The target was the ChlI/MoxR AAA lid domain-containing protein from the TACK group.

Target sequence: MKKYIVEIVNKIRSMKEIRIGPGPRASIWLYKGSRALAFIEGRGYVIPDDVKKIALLAIPHRFKLKPEVDIEPIEIVRKALEEVEVPKL

Starting binder sequence: QSRALERLDQAEREVRRLLRRLGSGNRSLRNFLEAVRIIQDLVRDIEADLEDEDPEDRAEAVEQEAVLRHLPSAAVKRLRRLQAEADAASQ

Predicted complex (target, then binder):
């Protein structure tokens, strides 16, 4: 699951729409938040859906888009989630 | 303080009460307490961002609000199960 988290953050950093990509705190929130969500759901393990939920919640405000881009930040996160390969459980 | 944080604060207080009753060494309750505190910090961070609202950010708020509603509800539901398990063990 750590590889999936890193790939999501790296994917966003690589997108042409991005002026300032997510910093190291974004990866920390994805890691800690997804584990916390799994525990709250009664699981001892993280699934990709946990990571996706936390990403949509926490990441849209962790990067800056180029001024000419007319796309909502959350759509950038959704696109990254669609393009990163979901790990098999 | 938001409704999401109020519910999470209540869950934290109840888990701490269960830990006192069952012993502070209960790993499942300690893990749940840690999870609640992480979610509290996340909710505080997001709600601070949402207070700096402009019209473009409001579309994002709809999906974030759905997740913010889910997290406290899941925590309360899990807490009820932990409370029931504790009550059964004391019989």
């Amino acid at each position: 699951m750590k590889k999936y988290i890193v790939e999501i953050v790296n994917k966003i950093r690589s997108m042409k729409e991005i002026r300032i990509g997510p910093g190291p705190r974004a990866s920390i929130w994805l890691y800690k938040g997804s584990r916390a969500l799994a525990f709250i759901e009664g699981r001892g393990y993280v699934i990709p859906d946990d990571v996706k939920k936390i990403a949509l919640l926490a990441i849209p405000h962790r990067f800056k888009l180029k001024p000419e881009v007319d796309i909502e930040p959350i759509e950038i996160v959704r696109k990254a989630l669609e393009e990163v390969e979901v790990p098999k459980l | 303080q938001s409704r999401a944080l109020e519910r999470l604060d209540q869950a934290e207080r109840e888990v701490r009460r269960l830990l006192r009753r069952l012993g502070s060494g209960n790993r499942s309750l300690r893990n749940f307490l840690e999870a609640v505190r992480i979610i509290q910090d996340l909710v505080r961070d997001i709600e601070a961002d949402l207070e700096d609202e402009d019209p473009e950010d409001r579309a994002e708020a709809v999906e974030q609000e759905a997740v913010l509603r889910h997290l406290p509800s899941a925590a309360v539901k899990r807490l009820r199960r932990l409370q029931a398990e504790a009550d059964a063990a004391s019989q």

All structures and binding outcomes described here came from computational prediction, and none was measured.

## Trial 1: A66S/H70Y

The double mutation A66S/H70Y, in the binder's fourth helix, ranked higher than the starting design. His70 had hydrogen-bonded to the target's Glu41, whereas Tyr70 lay against the target's Lys53 and Leu57 and hydrogen-bonded to the lysine. Ser66 only grazed Leu57, where alanine had made no lasting contact. The binder also settled differently, its Asp45 trading a salt bridge with the target's Arg62 for one with Lys32.

Tyrosine offers both a broad ring and a hydroxyl, which plausibly suited a leucine and lysine pair, but the two mutations could not be credited separately. Both entered the parent sequence, the best design so far and the basis for the next trial.

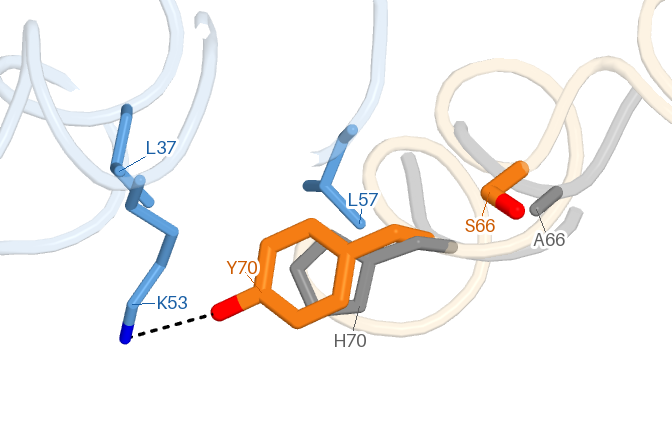
A66S/H70Y near the target's Leu37, Lys53 and Leu57, with the old binder laid onto the new pose, old side chains in gray, new ones in orange and target residues in blue. Only one of the repeated predictions is pictured each time, with dashes for its possible hydrogen bonds; only those that persist from model to model count as bonds in the text.

## Trial 2: R78N

R78N, farther along the fourth helix, came out behind in the prediction. Like arginine, asparagine rested against the target's Ile40 and hydrogen-bonded to its backbone, so the local contacts did not explain the result. Elsewhere, the binder's Asp49 lost a salt bridge to the target's Arg62. Arg78 was retained.

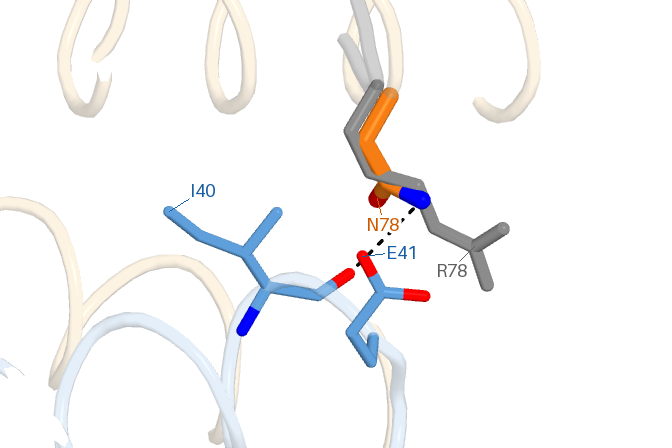
R78N beside the target's Ile40 and Glu41.

## Trial 3: A35G

With A35G, in the second helix, the binder ranked higher than the parent sequence. Ala35 had pressed against the target's Phe39, while glycine only brushed Ala36, Phe39 and Ile40. One helical turn away, the binder's Asn31 gained contact with the target's Gly42, including a hydrogen bond to its backbone. Glycine usually destabilizes a helix, but removing the methyl group may have let this one sit closer to the target. The mutation was carried forward.

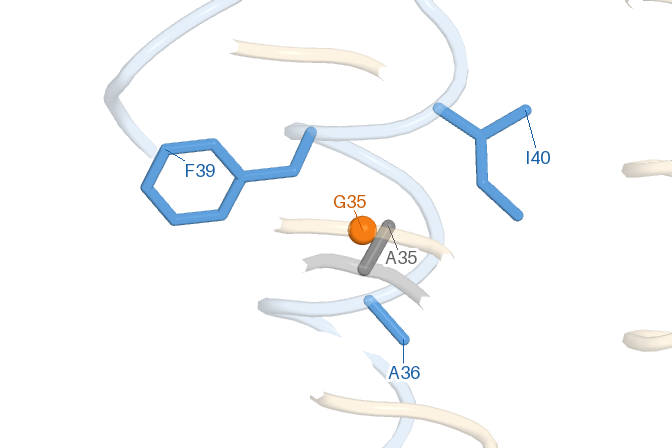
A35G facing the target's Ala36, Phe39 and Ile40.

## Trial 4: F32M

F32M was expected to hurt binding. In the second helix, Phe32 had rested on the target's Ile40, but methionine made only glancing contact with Ile40 and Phe39. The binder's Asn31 also stopped nestling against the target's Gly42. Although hydrophobic, the flexible methionine probably covered the isoleucine less well than a rigid ring, and Phe32 stayed.

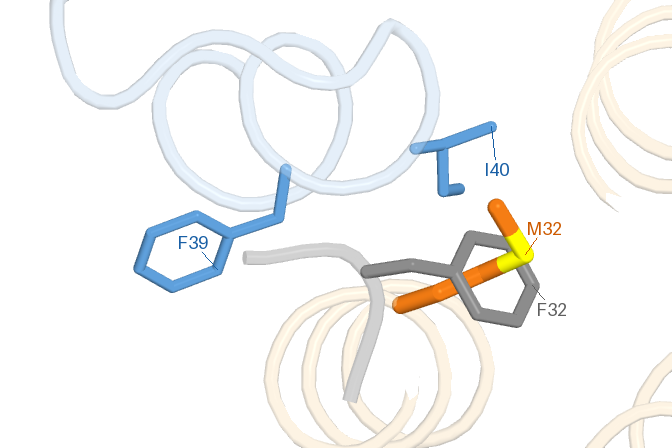
F32M next to the target's Phe39 and Ile40.

## Trial 5: E34A

The second-helix mutation E34A ranked lower. Glutamate and alanine both touched the target's Phe39, which left no clear local explanation. More distant contacts disappeared, between the binder's Asp49 and the target's Trp29 and between the binder's Ser66 and the target's Leu57. The parent sequence kept Glu34.

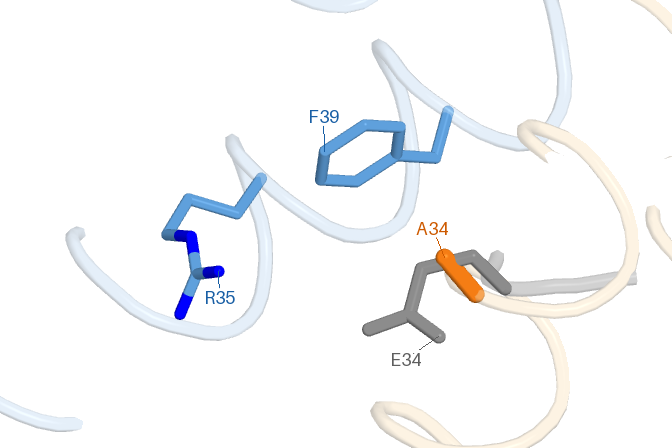
E34A with the target's Arg35 and Phe39.

## Trial 6: R78A

R78A fell behind in the prediction and was discarded. In the current parent sequence, Arg78 only skimmed the target's Ile40 and Glu41, and alanine did the same. Gains and losses occurred elsewhere, including loss of the salt bridge from the binder's Glu65 to the target's Arg62. The light contacts at position 78 did not account for the decline.

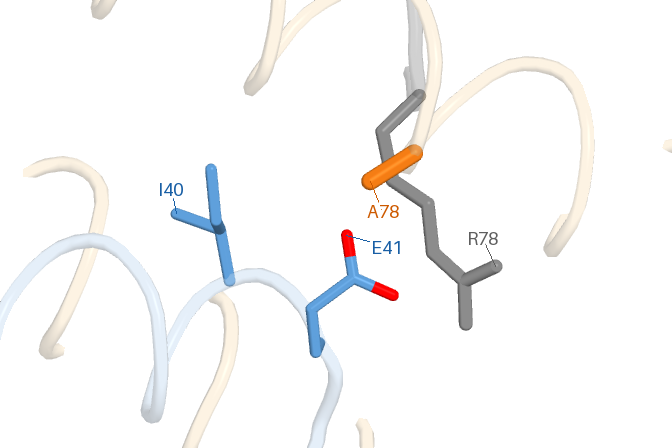
R78A near the target's Ile40 and Glu41.

## Trial 7: F32Q

F32Q ranked far lower than the parent sequence and was rejected. Glutamine scarcely reached the target's Phe39 and Ile40, and the binder's Asn31 lost its hold on the target's Gly42, hydrogen bond included. A polar amide is a poor partner for isoleucine. Together with the milder setback from methionine, this suggested that position 32 benefited from both the hydrophobicity and the shape of phenylalanine.

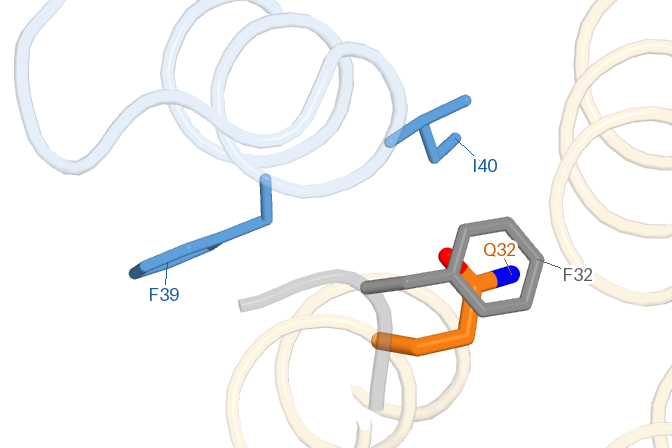
F32Q beside the target's Phe39 and Ile40.

## Trial 8: R78G

The prediction placed R78G behind the parent sequence. Glycine kept only a faint contact with the target's Ile40, and the binder's Asn31 came away from the target's Gly42. Glycine might have loosened the helix, but that would not explain the setback with alanine, which favors helices. All the replacements had removed length and positive charge, so either might have mattered near the target's Glu41. Arg78 remained.

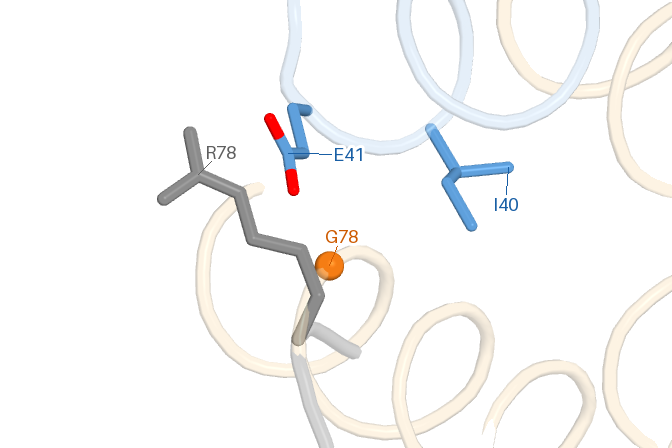
R78G near the target's Ile40 and Glu41.

## Trial 9: Y70R/R78N

Combining Y70R/R78N in the fourth helix gave a design that ranked lower. Arg70 found no stable partner, giving up the tyrosine's contacts with the target's Lys53 and Leu57, while Asn78 hydrogen-bonded to the backbone of the target's Ile40. The binder moved, and its Asn31 left the target's Gly42. Arginine may have been repelled by Lys53, but R78N had already been unfavorable alone, so the blame could not be assigned. Neither mutation was kept.

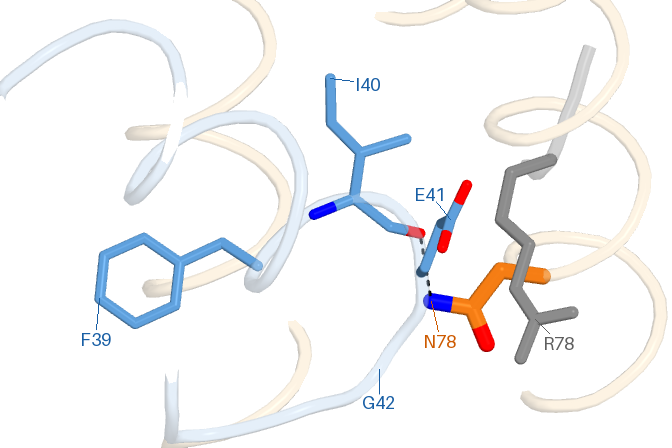
R78N with the target's Phe39, Ile40, Glu41 and Gly42.

## Trial 10: V67K/A75V

V67K/A75V, also in the fourth helix, came out far behind in the prediction. Lys67 preserved the valine's contacts with the target's Leu57 and Ala58 and reached Trp29, but it brought a positive charge close to the target's Arg62. Val75 sat more firmly on the target's Ile40 than alanine had, while the binder's Asp45 lost its salt bridge to the target's Lys32. Charge repulsion at a largely hydrophobic site was a plausible cause, although neither mutation was tested alone. Both were dropped.

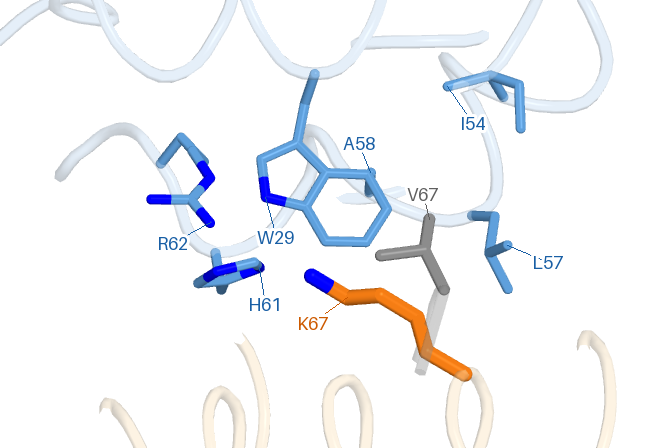
V67K among the target's Trp29, Ile54, Leu57, Ala58, His61 and Arg62.

## Trial 11: S28A

S28A left the ranking essentially unchanged. Ser28, in the second helix, had only grazed the target's Gly42, and alanine made no persistent contact. The hydroxyl apparently contributed little at this edge of the interface, and the parent sequence stood.

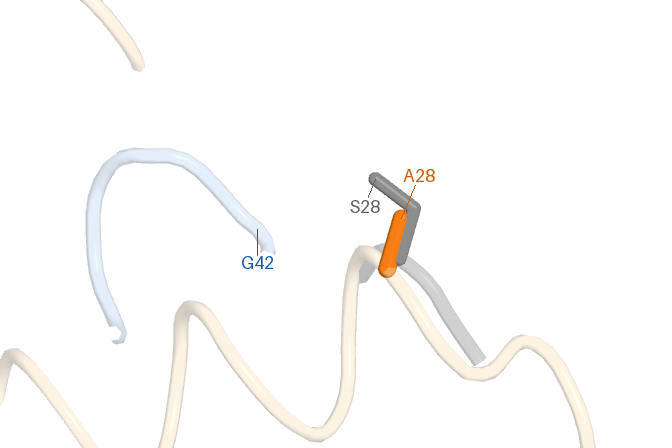
S28A near the target's Gly42.

## Trial 12: D49R

The charge reversal D49R was expected to hurt and was not adopted. In the second helix, Asp49 had lain against the target's Arg25 and Trp29 and formed a salt bridge with the arginine. Arg49 kept only a slight touch on Trp29. Although the binder's Glu60 now paired with Arg25, salt bridges to the target's Lys32 and Arg62 disappeared. This basic part of the target seemed to prefer an acidic partner.

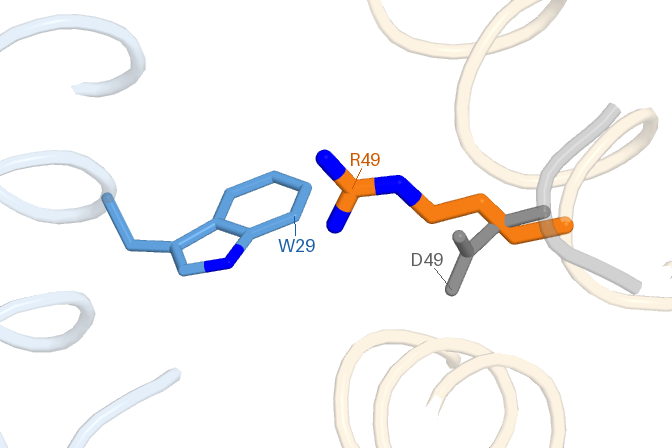
D49R beside the target's Trp29, with the old binder laid onto the new pose.

## Trial 13: E34A/Y70A

E34A/Y70A ranked below the parent sequence. Ala34 still touched the target's Phe39. Ala70 met the target's Leu57 but, unlike tyrosine, did not reach Lys53, and the binder's Ser66 slipped off Leu57. Losing the ring could have mattered, but E34A had been unfavorable by itself, so the trial did not establish the tyrosine's value. Both mutations were set aside.

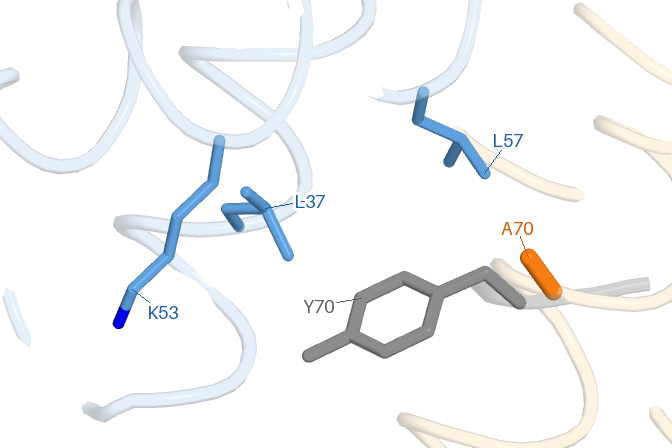
Y70A near the target's Leu37, Lys53 and Leu57.

## Trial 14: D45E

With D45E, in the second helix, the design came out behind in the prediction. Aspartate had formed a salt bridge with the target's Lys32, and the longer glutamate reached Arg25 as well. However, the binder's Asp49, Glu65 and Ser66 lost contacts with the target's Trp29, Arg62 and Leu57, respectively. The added salt bridge may have come at the expense of the surrounding fit, and Asp45 was retained.

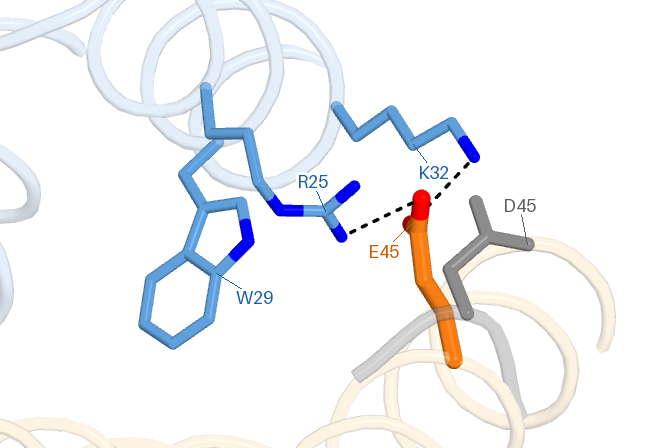
D45E with the target's Arg25, Trp29 and Lys32.

## Trial 15: E53M

E53M, in a binder loop, was expected to help binding. Neither glutamate nor methionine held a contact with the target, so any benefit was presumably indirect. Elsewhere, the binder's Asn31 gained contact with the target's Arg43, its Phe32 formed a backbone-to-backbone hydrogen bond with the target's Phe39, and its Gln64 settled against the target's His61. Some contact with the target's Trp29 and Leu57 was lost. The contacts did not reveal how the loop caused these changes, but Met53 joined the parent sequence.

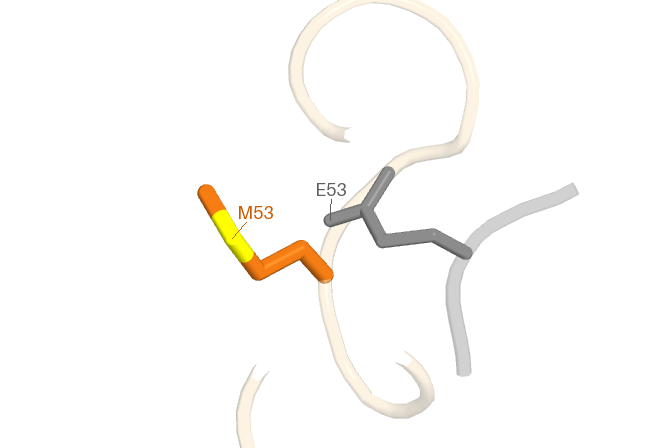
E53M, with the old binder laid onto the new pose and no target residue close enough to be drawn.

## Trial 16: I46T

I46T ranked lower and was not kept. Ile46, in the second helix, had leaned on the target's Trp29, which threonine hardly reached. The binder's Asp41 and Asp45 also lost their salt bridges to the target's Lys32. The smaller, more polar side chain probably gave poorer support against the tryptophan ring, unsettling the nearby charge pairs.

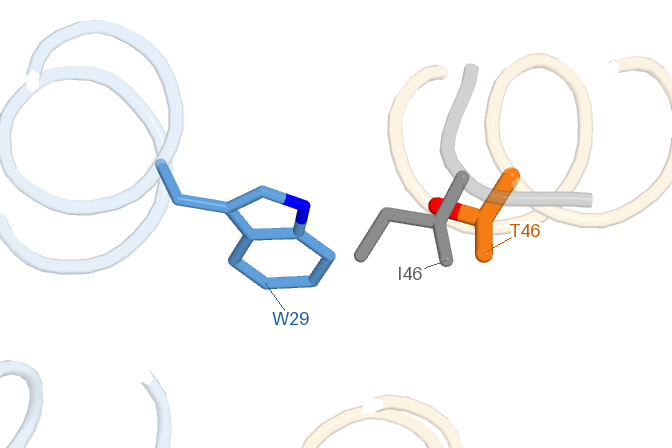
I46T against the target's Trp29.

## Trial 17: V43A

The prediction put V43A about level with the parent sequence, which was retained. Although position 43 lay in the second helix among interface residues, neither valine nor alanine engaged the target consistently. The binder's Asp49 regained contact with the target's Trp29, while its Leu42 lost contact with the target's Lys32.

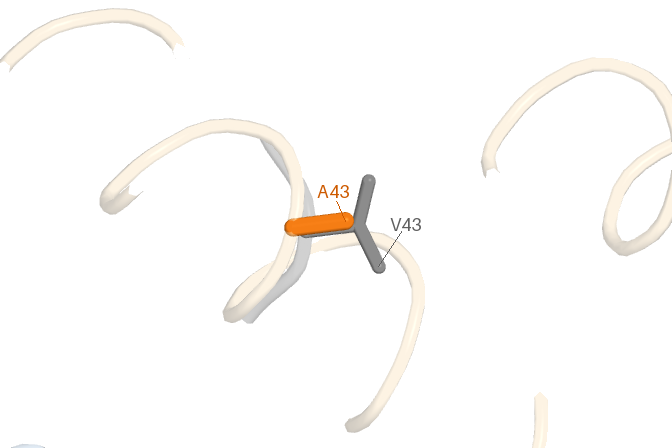
V43A, with no target residue close enough to be drawn.

## Trial 18: G35A/Y70H

G35A/Y70H, which restored two starting residues, ranked far lower and was rejected. Ala35 pressed on the target's Ala36 and Phe39, while His70 abandoned the tyrosine's contacts with the target's Lys53 and Leu57. The binder was repositioned, and its Asn31 separated from the target's Gly42 and Arg43. This agreed with the earlier benefit of glycine and was consistent with a role for tyrosine, although their shares could not be separated.

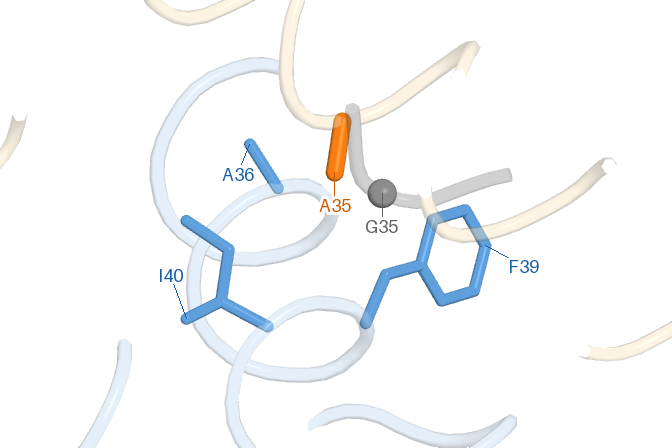
G35A facing the target's Ala36, Phe39 and Ile40.

## The final design and the target's preferences

The best design was that of trial 15, carrying A35G/E53M/A66S/H70Y. It ranked far higher than the starting design, and its interface was predicted with confidence.

Final binder sequence: QSRALERLDQAEREVRRLLRRLGSGNRSLRNFLEGVRIIQDLVRDIEADLEDMDPEDRAEAVEQESVLRYLPSAAVKRLRRLQAEADAASQ

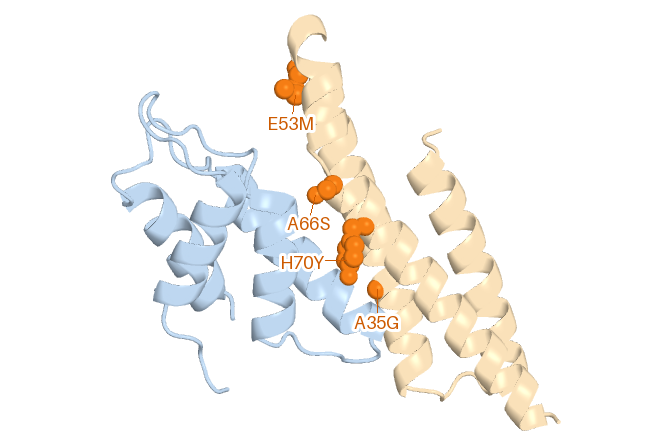
The final complex, with the target in pale blue, the binder in pale orange and side chains that differ from the start as orange spheres.

The predictions favored a close, mostly hydrophobic fit from the binder's second helix. Its Phe32, Ile38 and Ile39 covered the target surface formed by Ala36, Phe39 and Ile40, and its Leu42 and Ile46 met the target's Trp29. Glycine was preferred to alanine at binder position 35, apparently letting Asn31 reach the target's Gly42 loop. From the fourth helix, Val67 and Tyr70 lay against the target's Leu57, and Leu71 met its Leu37, although these residues were not tested individually.

Around these contacts, the models favored acidic partners for the target's basic residues: Asp41 and Asp45 for Lys32, Asp49 for Arg25, and Glu65 for Arg62. They also preferred the binder's Glu34, Met53 and Arg78, for reasons the contacts left unclear, and tolerated alanine at positions 28 and 43.

The predictions argued against replacing the ring at binder position 32 with a flexible or polar side chain, putting a smaller polar residue at 46, or lengthening the acid at 45. They also disfavored positive charge facing the target's basic residues, most clearly at position 49 and more tentatively at 67 and 70.